# Side-chain preferences of a minibinder against a Bacillota dihydrofolate reductase

The site on this dihydrofolate reductase posed a problem of mixed chemistry. Helical glycine, alanine, leucine and tyrosine residues lay beside acidic and basic side chains and exposed backbone groups, so a binder had to cover nonpolar surface while accommodating polar groups that are costly to strip of water.

Target sequence: MEAIVAVYSDWGIGSGGTQPVVLKADRAHFKELTDGAAVIVGRKTLGDFPGGRPLKGRHNIVVTRQDIEVAGAQVAHSTGEALALAAEYERCLVIGGASVYRQFMPYLDTVHVTKIDLTPQSDSYFENLDSSPDWDRIDEECWQSEGDIRYCFVTYKRRA

Starting binder, 64 residues: QRIGKEFDRLLQVIRERYPKNPKIKRQLKKVDRLGKIAYKSEKLRRAYRKALKKVIDELDKLQQ

Computed backbone of the complex, before any changes:
């Protein structure tokens, strides 16, 4: 299964619950890769979506320890429950936040990374895949710009 | 059609890492069998999900 994440130059993914710098190209990339898929998301990250609602056009699986219902989503209370729900779909991506990325890391075989060439202060991080012996960079698009911000889409695959 | 195809690579890695674990081995056989027929009913899909969850739960215990 897969993950999708936008990271800064230091692999930071946010501070105080705020998102990485918002790029139109990254939003389009995220939609293209997740559309029609199952997405595994933490409750805090779901709360940051527009209106605090599940993403349209995706099968949302919310991971939480709380005994709650989420309108328009399935709820899972463990890694095993989330993966069992996700298995009925053709594709599944983990979309955050930091604790959910960490929780599902052992089960990932592909990570889609948007690298943003800035280093704002972050308090949450994604594992640095460039320094990991377990991950190979298998695809890298040329660096692009949106205004003054440089970014690149990079795909990592877990080493066989 | 078979369900759980997205997890075939994960399950193969688990087989190779724990080839002699009887719990994982038994549950993986159930996952393979049920994945082929689970599209036929909700009861069979629930059985598939239960078997897959048991594989993942056992793996989590072994990695702690």
């Amino acid at each position: 299964m897969e993950a999708i994440v936008a990271v800064y130059s230091d692999w930071g993914i946010g501070s105080g619950g705020t998102q990485p710098v918002v790029l139109k190209a990254d939003r389009a990339h995220f939609k293209e890769l997740t559309d029609g898929a199952a997405v595994i998301v933490g409750r805090k990250t779901l709360g940051d979506f527009p209106g605090g609602r599940p993403l349209k056009g995706r099968h949302n699986i919310v991971v939480t320890r709380q005994d709650i219902e989420v309108a328009g989503a399935q709820v899972a209370h463990s890694t095993g429950e989330a993966l069992a729900l996700a298995a009925e779909y053709e594709r599944c991506l983990v979309i955050g936040g930091a604790s959910v990325y960490r929780q599902f890391m052992p089960y990932l075989d592909t990570v889609h990374v948007t690298k943003i060439d800035l280093t704002p202060q972050s308090d949450s991080y994604f594992e640095n895949l460039d320094s990991s012996p377990d991950w190979d960079r298998i695809d890298e698009e040329c660096w692009q710009s949106e205004g003054d911000i440089r970014y690149c889409f990079v795909t990592y695959k877990r080493r066989a | 059609q078979r369900i759980g195809k997205e997890f075939d690579r994960l399950l193969q890695v688990i087989r190779e890492r724990y080839p002699k674990n009887p719990k994982i081995k038994r549950q993986l056989k159930k996952v393979d069998r049920l994945g082929k027929i689970a599209y036929k009913s909700e009861k069979l899909r629930r059985a598939y999900r239960k078997a897959l969850k048991k594989v993942i739960d056992e793996l989590d215990k072994l990695q702690q």

Nothing was assayed: all structures and effects on binding were model predictions. Each mutant was built on, and ranked against, the best design so far, called the template.

## The second and third binder helices

R26K was flagged as probably indistinguishable from the template in predicted binding and was not retained. Neither arginine nor lysine at this position in binder helix 2 kept a lasting contact with the target, consistent with a neutral exchange of like charges.

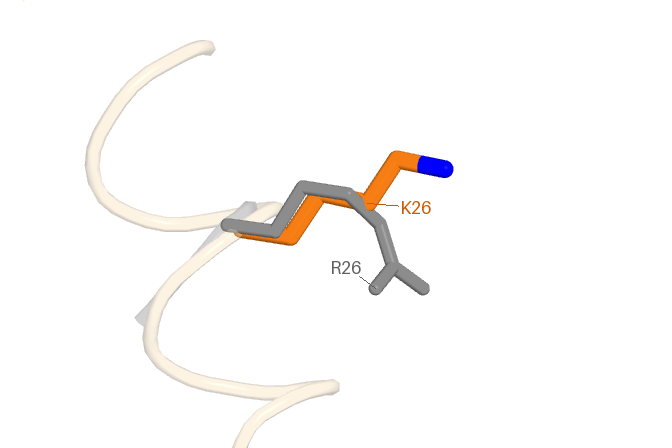
The R26K edit, with the old side chain gray and the new one orange; target residues, blue in close-ups, are too distant to appear here. The close-ups each come from a single predicted structure, whose polar contacts are dashed; the description keeps to bonds found in a majority of the models.

Checked in silico, K53L looked like a large downgrade. Binder Lys53, in helix 3, had rested against target Gly80 and Glu81, whereas the leucine mutant could not be placed reliably. A positive charge may suit this acidic neighbourhood, although no new contacts were available to test that inference.

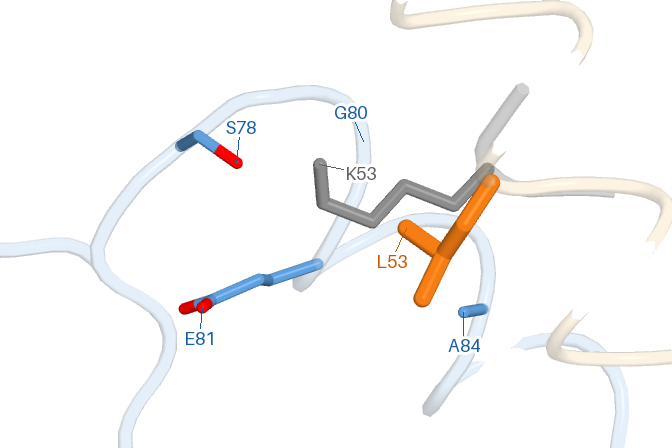
The K53L edit beside target Ser78, Gly80, Glu81 and Ala84.

I56L on the binder sent predicted binding far below the template's. Ile56, also in helix 3, had fitted against target Thr79, Gly80, Leu83 and Tyr107, and the mutant had no well-defined binding mode. Since leucine matches isoleucine in size but branches differently, shape probably mattered beyond hydrophobicity alone.

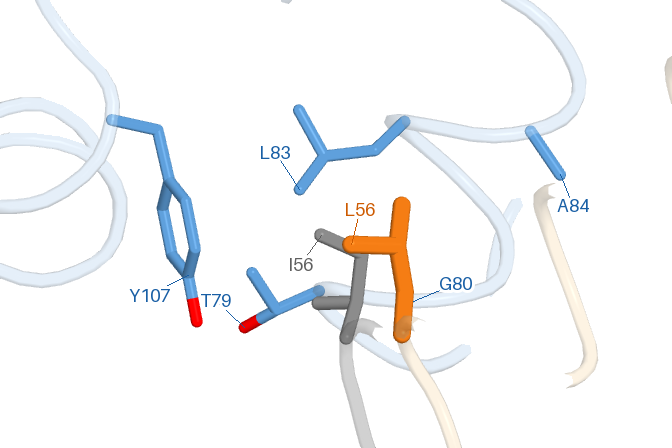
The I56L edit among target Thr79, Gly80, Leu83, Ala84 and Tyr107.

## The binder's N-terminal loop and the surface around target Leu83

I3L was flagged as probably level with the template in modelled affinity and was set aside. Ile3, in the binder's N-terminal loop, had grazed target Ala87 and Glu88, while leucine lay against Glu88. A hydrocarbon presumably had little to offer that charged residue.

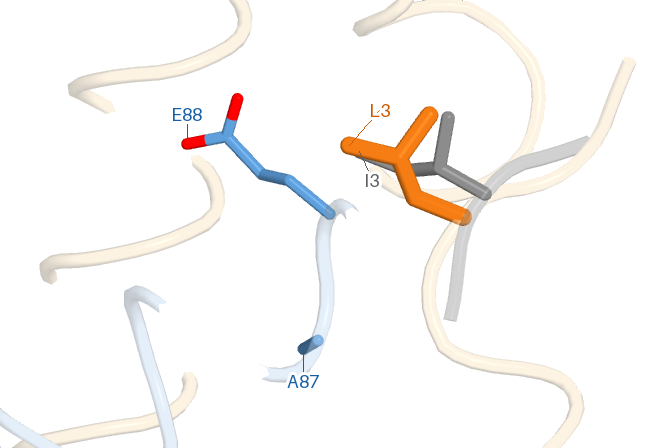
The I3L edit near target Ala87 and Glu88.

Checked computationally, L59M looked like an upgrade and became the template. Leu59, in binder helix 3, had only brushed target Tyr107, and methionine only brushed Leu83, but the binder shifted. Binder Glu6 gained a backbone-to-backbone hydrogen bond with target Met1, and binder Arg9 exchanged its bond to the backbone of target Arg158 for one to that of Pro106, also meeting Tyr107. Binder Gly4 and Phe7 lost contacts with target Ala87 and Leu83, respectively. Flexible methionine may have permitted a better overall seating.

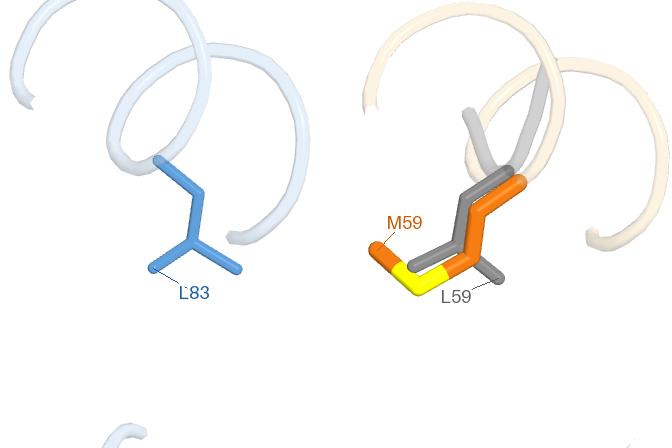
The L59M edit near target Leu83, with the old binder laid onto the new pose.

L10V on the binder raised predicted binding and was carried forward. Both side chains, in helix 1, touched target Leu83 and Tyr107, while binder Phe7 lost contact with target Met1. The smaller valine may have fitted more easily, but the contacts did not explain the gain.

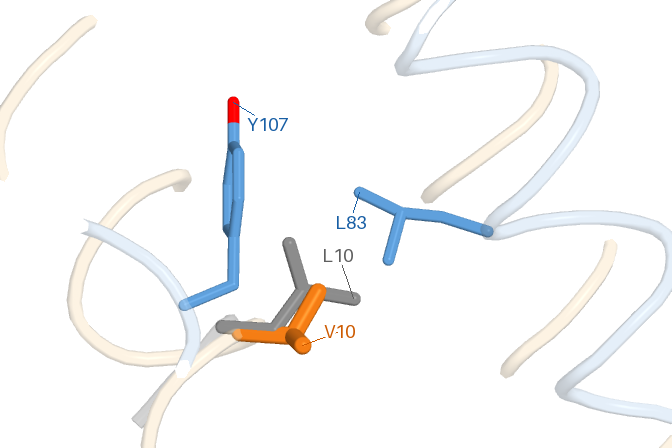
The L10V edit against target Leu83 and Tyr107.

F7R was flagged by the prediction as probably much looser than the template. Phe7, in the binder loop, had covered target Ala86 and Ala87. Arginine kept Ala87 and formed a backbone hydrogen bond with it, but the binder moved and the contacts of its Glu6 were rearranged. The alanine surface appeared to suit a nonpolar ring better than a charged group.

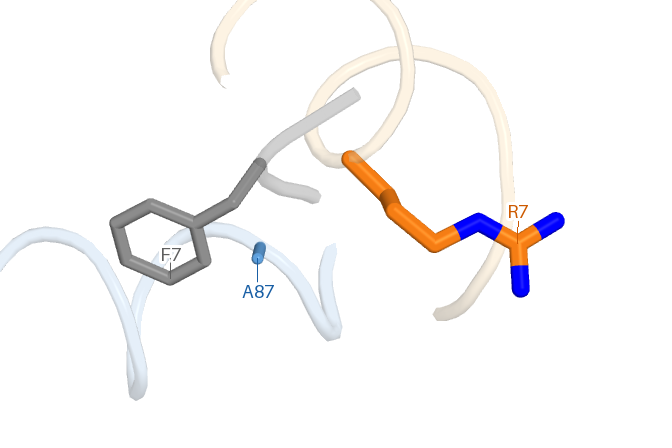
The F7R edit near target Ala87, with the old binder laid onto the new pose.

## The charged borders of the site

Checked in silico, R49M looked like a downgrade. Arg49, in binder helix 3, had leaned on target Glu88 and formed a salt bridge with Glu90. Methionine touched Glu88 and Tyr89, but this packing apparently did not repay the lost charge pairing.

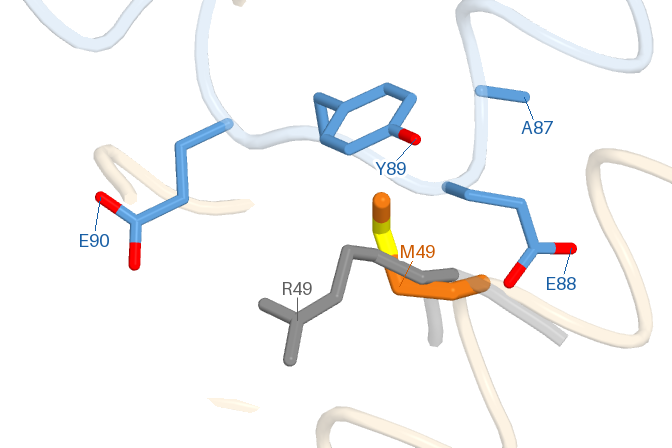
The R49M edit beside target Ala87, Glu88, Tyr89 and Glu90.

R9N on the binder lowered predicted binding. Arg9, in helix 1, had hydrogen-bonded to the backbone of target Pro106 and lain along Tyr107, Asp109 and the like-charged Arg158. Asparagine added a hydrogen bond to the backbone of target Leu108 but no longer reached Arg158. Arginine's length, or its charge near Asp109, was probably worth more than the added bond.

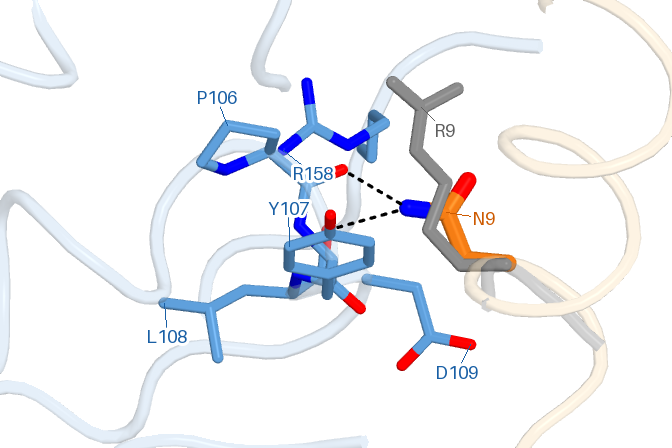
The R9N edit with target Pro106, Tyr107, Leu108, Asp109 and Arg158.

R9E was flagged as probably far weaker than the template in computed binding. No dependable arrangement of the complex emerged to compare with the contacts of binder Arg9. Glutamate cannot ordinarily donate a side-chain hydrogen bond to a backbone carbonyl and may have been repelled by target Asp109, which would explain why it fared worse than asparagine.

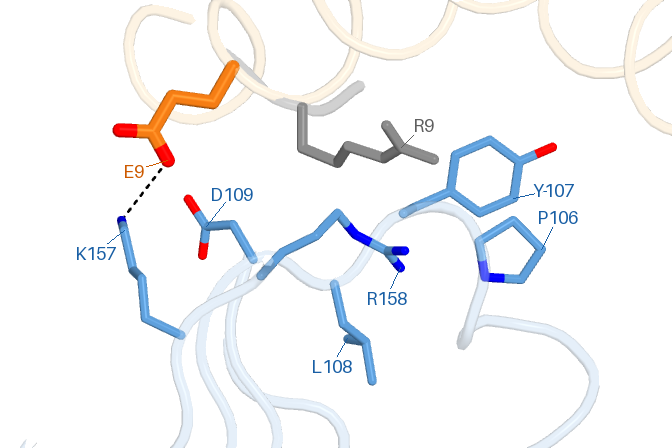
The R9E edit with target Pro106, Tyr107, Leu108, Asp109, Lys157 and Arg158.

## The target's alanine-rich helix

Checked by modelling, I56H looked like a severe downgrade. In this template binder Ile56 sat on target Leu83 and Ala84, and the histidine mutant could not be positioned with confidence. Together with I56L, this suggested a close fit that accepted neither a polar ring nor altered branching.

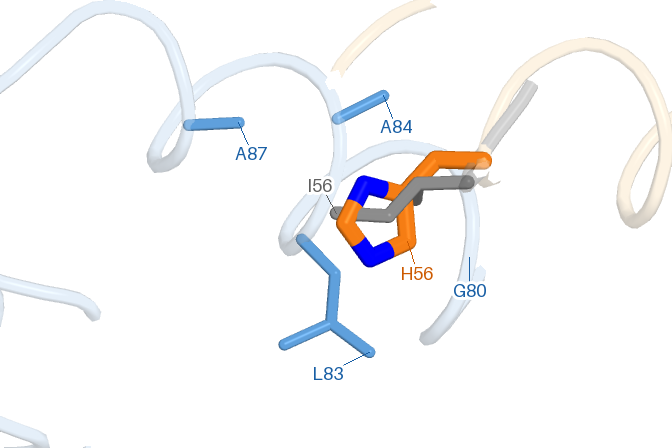
The I56H edit near target Gly80, Leu83, Ala84 and Ala87, with the mutant laid onto the earlier pose.

K53A on the binder brought predicted binding sharply down. Lys53 had contacted target Ala84, whereas alanine met Gly80 in a shifted complex. Binder Arg49 gained a salt bridge with target Glu88, but binder Glu6 lost its backbone bond to target Met1. As leucine had also fared badly, lysine's charge or reach seemed important for seating helix 3.

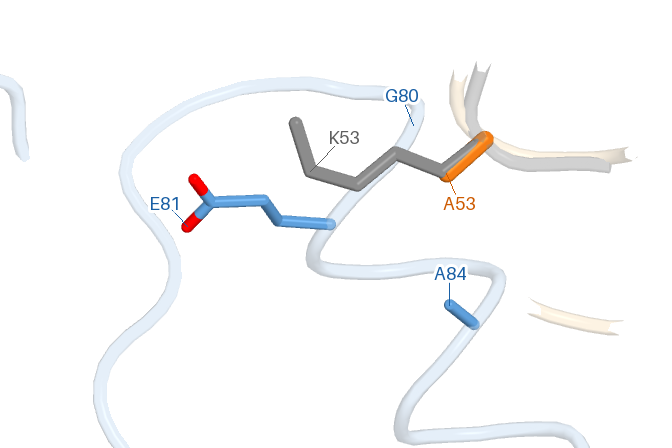
The K53A edit near target Gly80, Glu81 and Ala84, with the old binder laid onto the new pose.

F7N was flagged in the model as probably far looser than the template. Where binder Phe7 had covered target Ala86 and Ala87, asparagine scarcely reached Ala87, and neighbouring binder Glu6 lost its hold on target Arg91 and Cys92. The ring may have both covered nonpolar surface and steadied the loop.

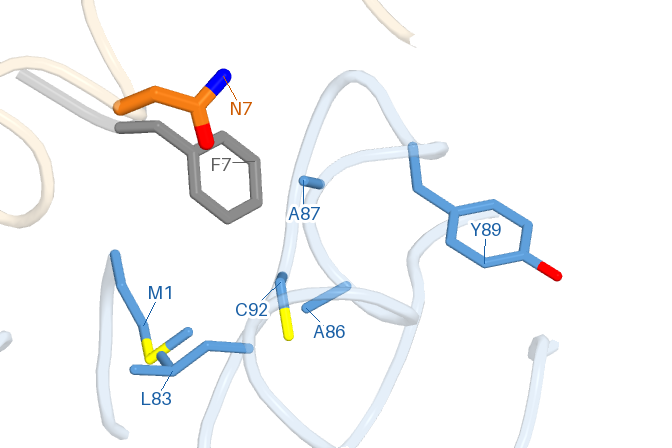
The F7N edit among target Met1, Leu83, Ala86, Ala87, Tyr89 and Cys92.

## The binder loop beside target Glu90 and Cys92

Checked in silico, I3Y looked like an upgrade and became the template. Binder Ile3 had no persistent contact at this stage, while tyrosine lay against target Glu90 and hydrogen-bonded to it. Binder Phe7 also gained target Cys92. Greater reach and a hydroxyl group plausibly supplied what leucine had not.

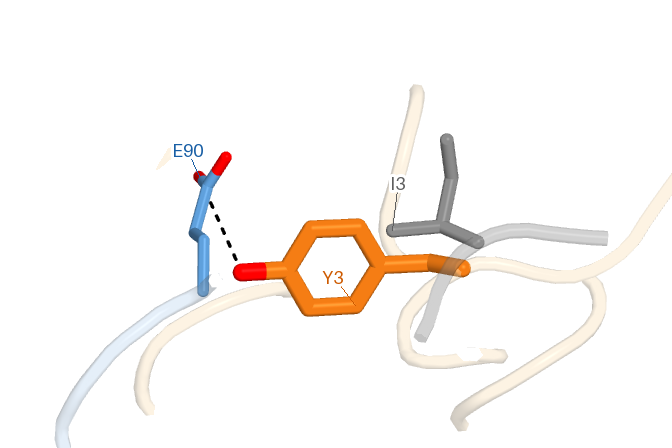
The I3Y edit beside target Glu90.

E6K on the binder reduced predicted binding greatly. Glu6, in the loop, had touched target Glu2, Glu90 and Arg91 and hydrogen-bonded to the backbone of Cys92, despite the like charge of Glu2. Lysine kept Arg91 and the Met1 backbone bond, but bonded to the backbone of Glu90 in place of Cys92, and binder Phe7 also lost Cys92. A well-placed hydrogen-bond acceptor appeared to outweigh the nearby repulsion.

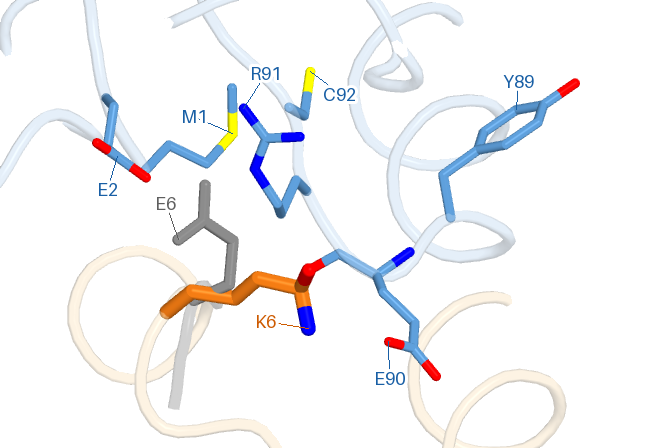
The E6K edit with target Met1, Glu2, Tyr89, Glu90, Arg91 and Cys92.

F7N, repeated on the Tyr3 template, was again flagged as probably much weaker in predicted binding. Asparagine held none of the ring's contacts with target Ala86, Ala87 and Cys92. Binder Tyr3 lost its hydrogen bond to target Glu90 and binder Glu6 parted from target Glu2, again suggesting that Phe7 organised the loop.

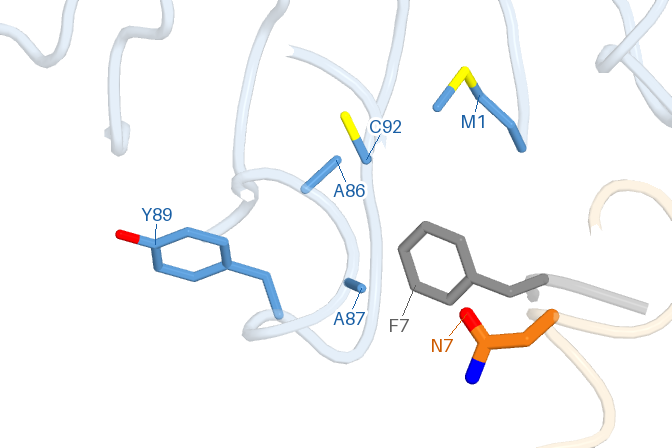
The F7N edit among target Met1, Ala86, Ala87, Tyr89 and Cys92.

## Around target Tyr107 and Ala84

Checked computationally, R17S/D57L looked like an upgrade, and both edits entered the template. In binder helix 1, serine gave up the hydrogen bond from Arg17 to target Tyr107 and made no stable contact. In helix 3, leucine settled on target Ala84, which Asp57 had only skimmed. Binder Lys53 gained a salt bridge with target Glu88, binder Met59 reached target Tyr107, and binder Asp60 neared the like-charged target Glu81. Replacing a carboxylate with hydrocarbon over alanine was a plausible benefit, but neither edit was tested alone.

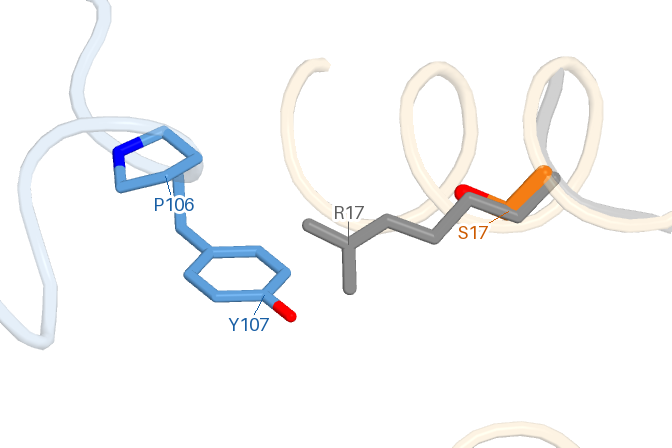
The R17S edit near target Pro106 and Tyr107.

Y3F/R9D on the binder left predicted binding far below the template's and was dropped. Tyr3 by then only brushed target Glu90, and phenylalanine held no steady contact. Binder Asp9 formed a salt bridge with target Arg158, but lost arginine's contacts with Pro106 and Tyr107 and sat against the like-charged Asp109. The result echoed R9E, although the contributions of the paired edits could not be separated.

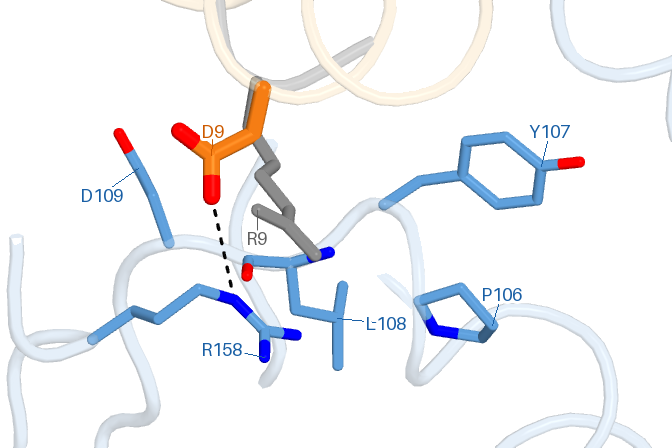
The R9D edit with target Pro106, Tyr107, Leu108, Asp109 and Arg158.

## The interface as a whole

The best design of the series carried I3Y/L10V/R17S/D57L/L59M. It ranked far above the start in predicted binding, with a confidently modelled interface.

Final binder: QRYGKEFDRVLQVIRESYPKNPKIKRQLKKVDRLGKIAYKSEKLRRAYRKALKKVILEMDKLQQ

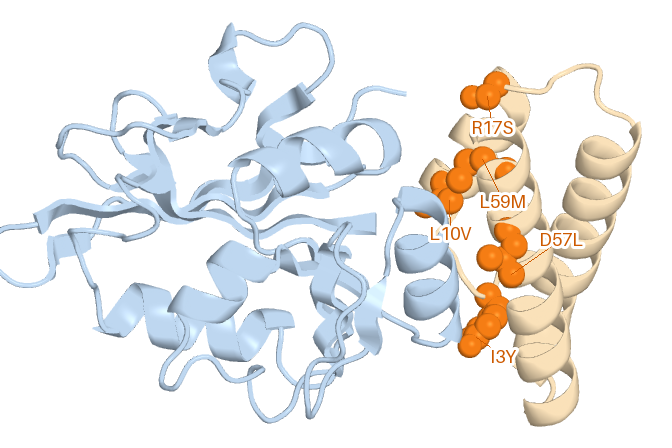
The final complex, with the target pale blue, the binder pale orange and the side chains that differ from the start as orange spheres.

The predictions favoured a closely fitted nonpolar centre: binder Phe7 over target Ala86, Ala87 and Cys92, binder Ile56 over target Gly80, Leu83 and Ala84, and a compact binder Val10 against target Leu83 and Tyr107. They also preferred methionine at binder position 59 and, as a pair, Ser17 and Leu57.

Around that centre they favoured particular polar side chains on the binder. Glu6 and Arg9 bonded to the target backbone at Cys92 and Pro106, respectively, while the long, basic Arg49 and Lys53 faced target Glu88. Tyrosine was preferred at binder position 3, although its hydrogen bond did not persist.

The predictions disfavoured polar replacements for binder Phe7, reshaping Ile56, removing the positive charge at positions 49 or 53, and placing a short or acidic residue at position 9. They also argued against reversing a charge merely because a like charge lay nearby: binder Glu6 and Arg9 each had such a neighbour, and each outranked every replacement tried.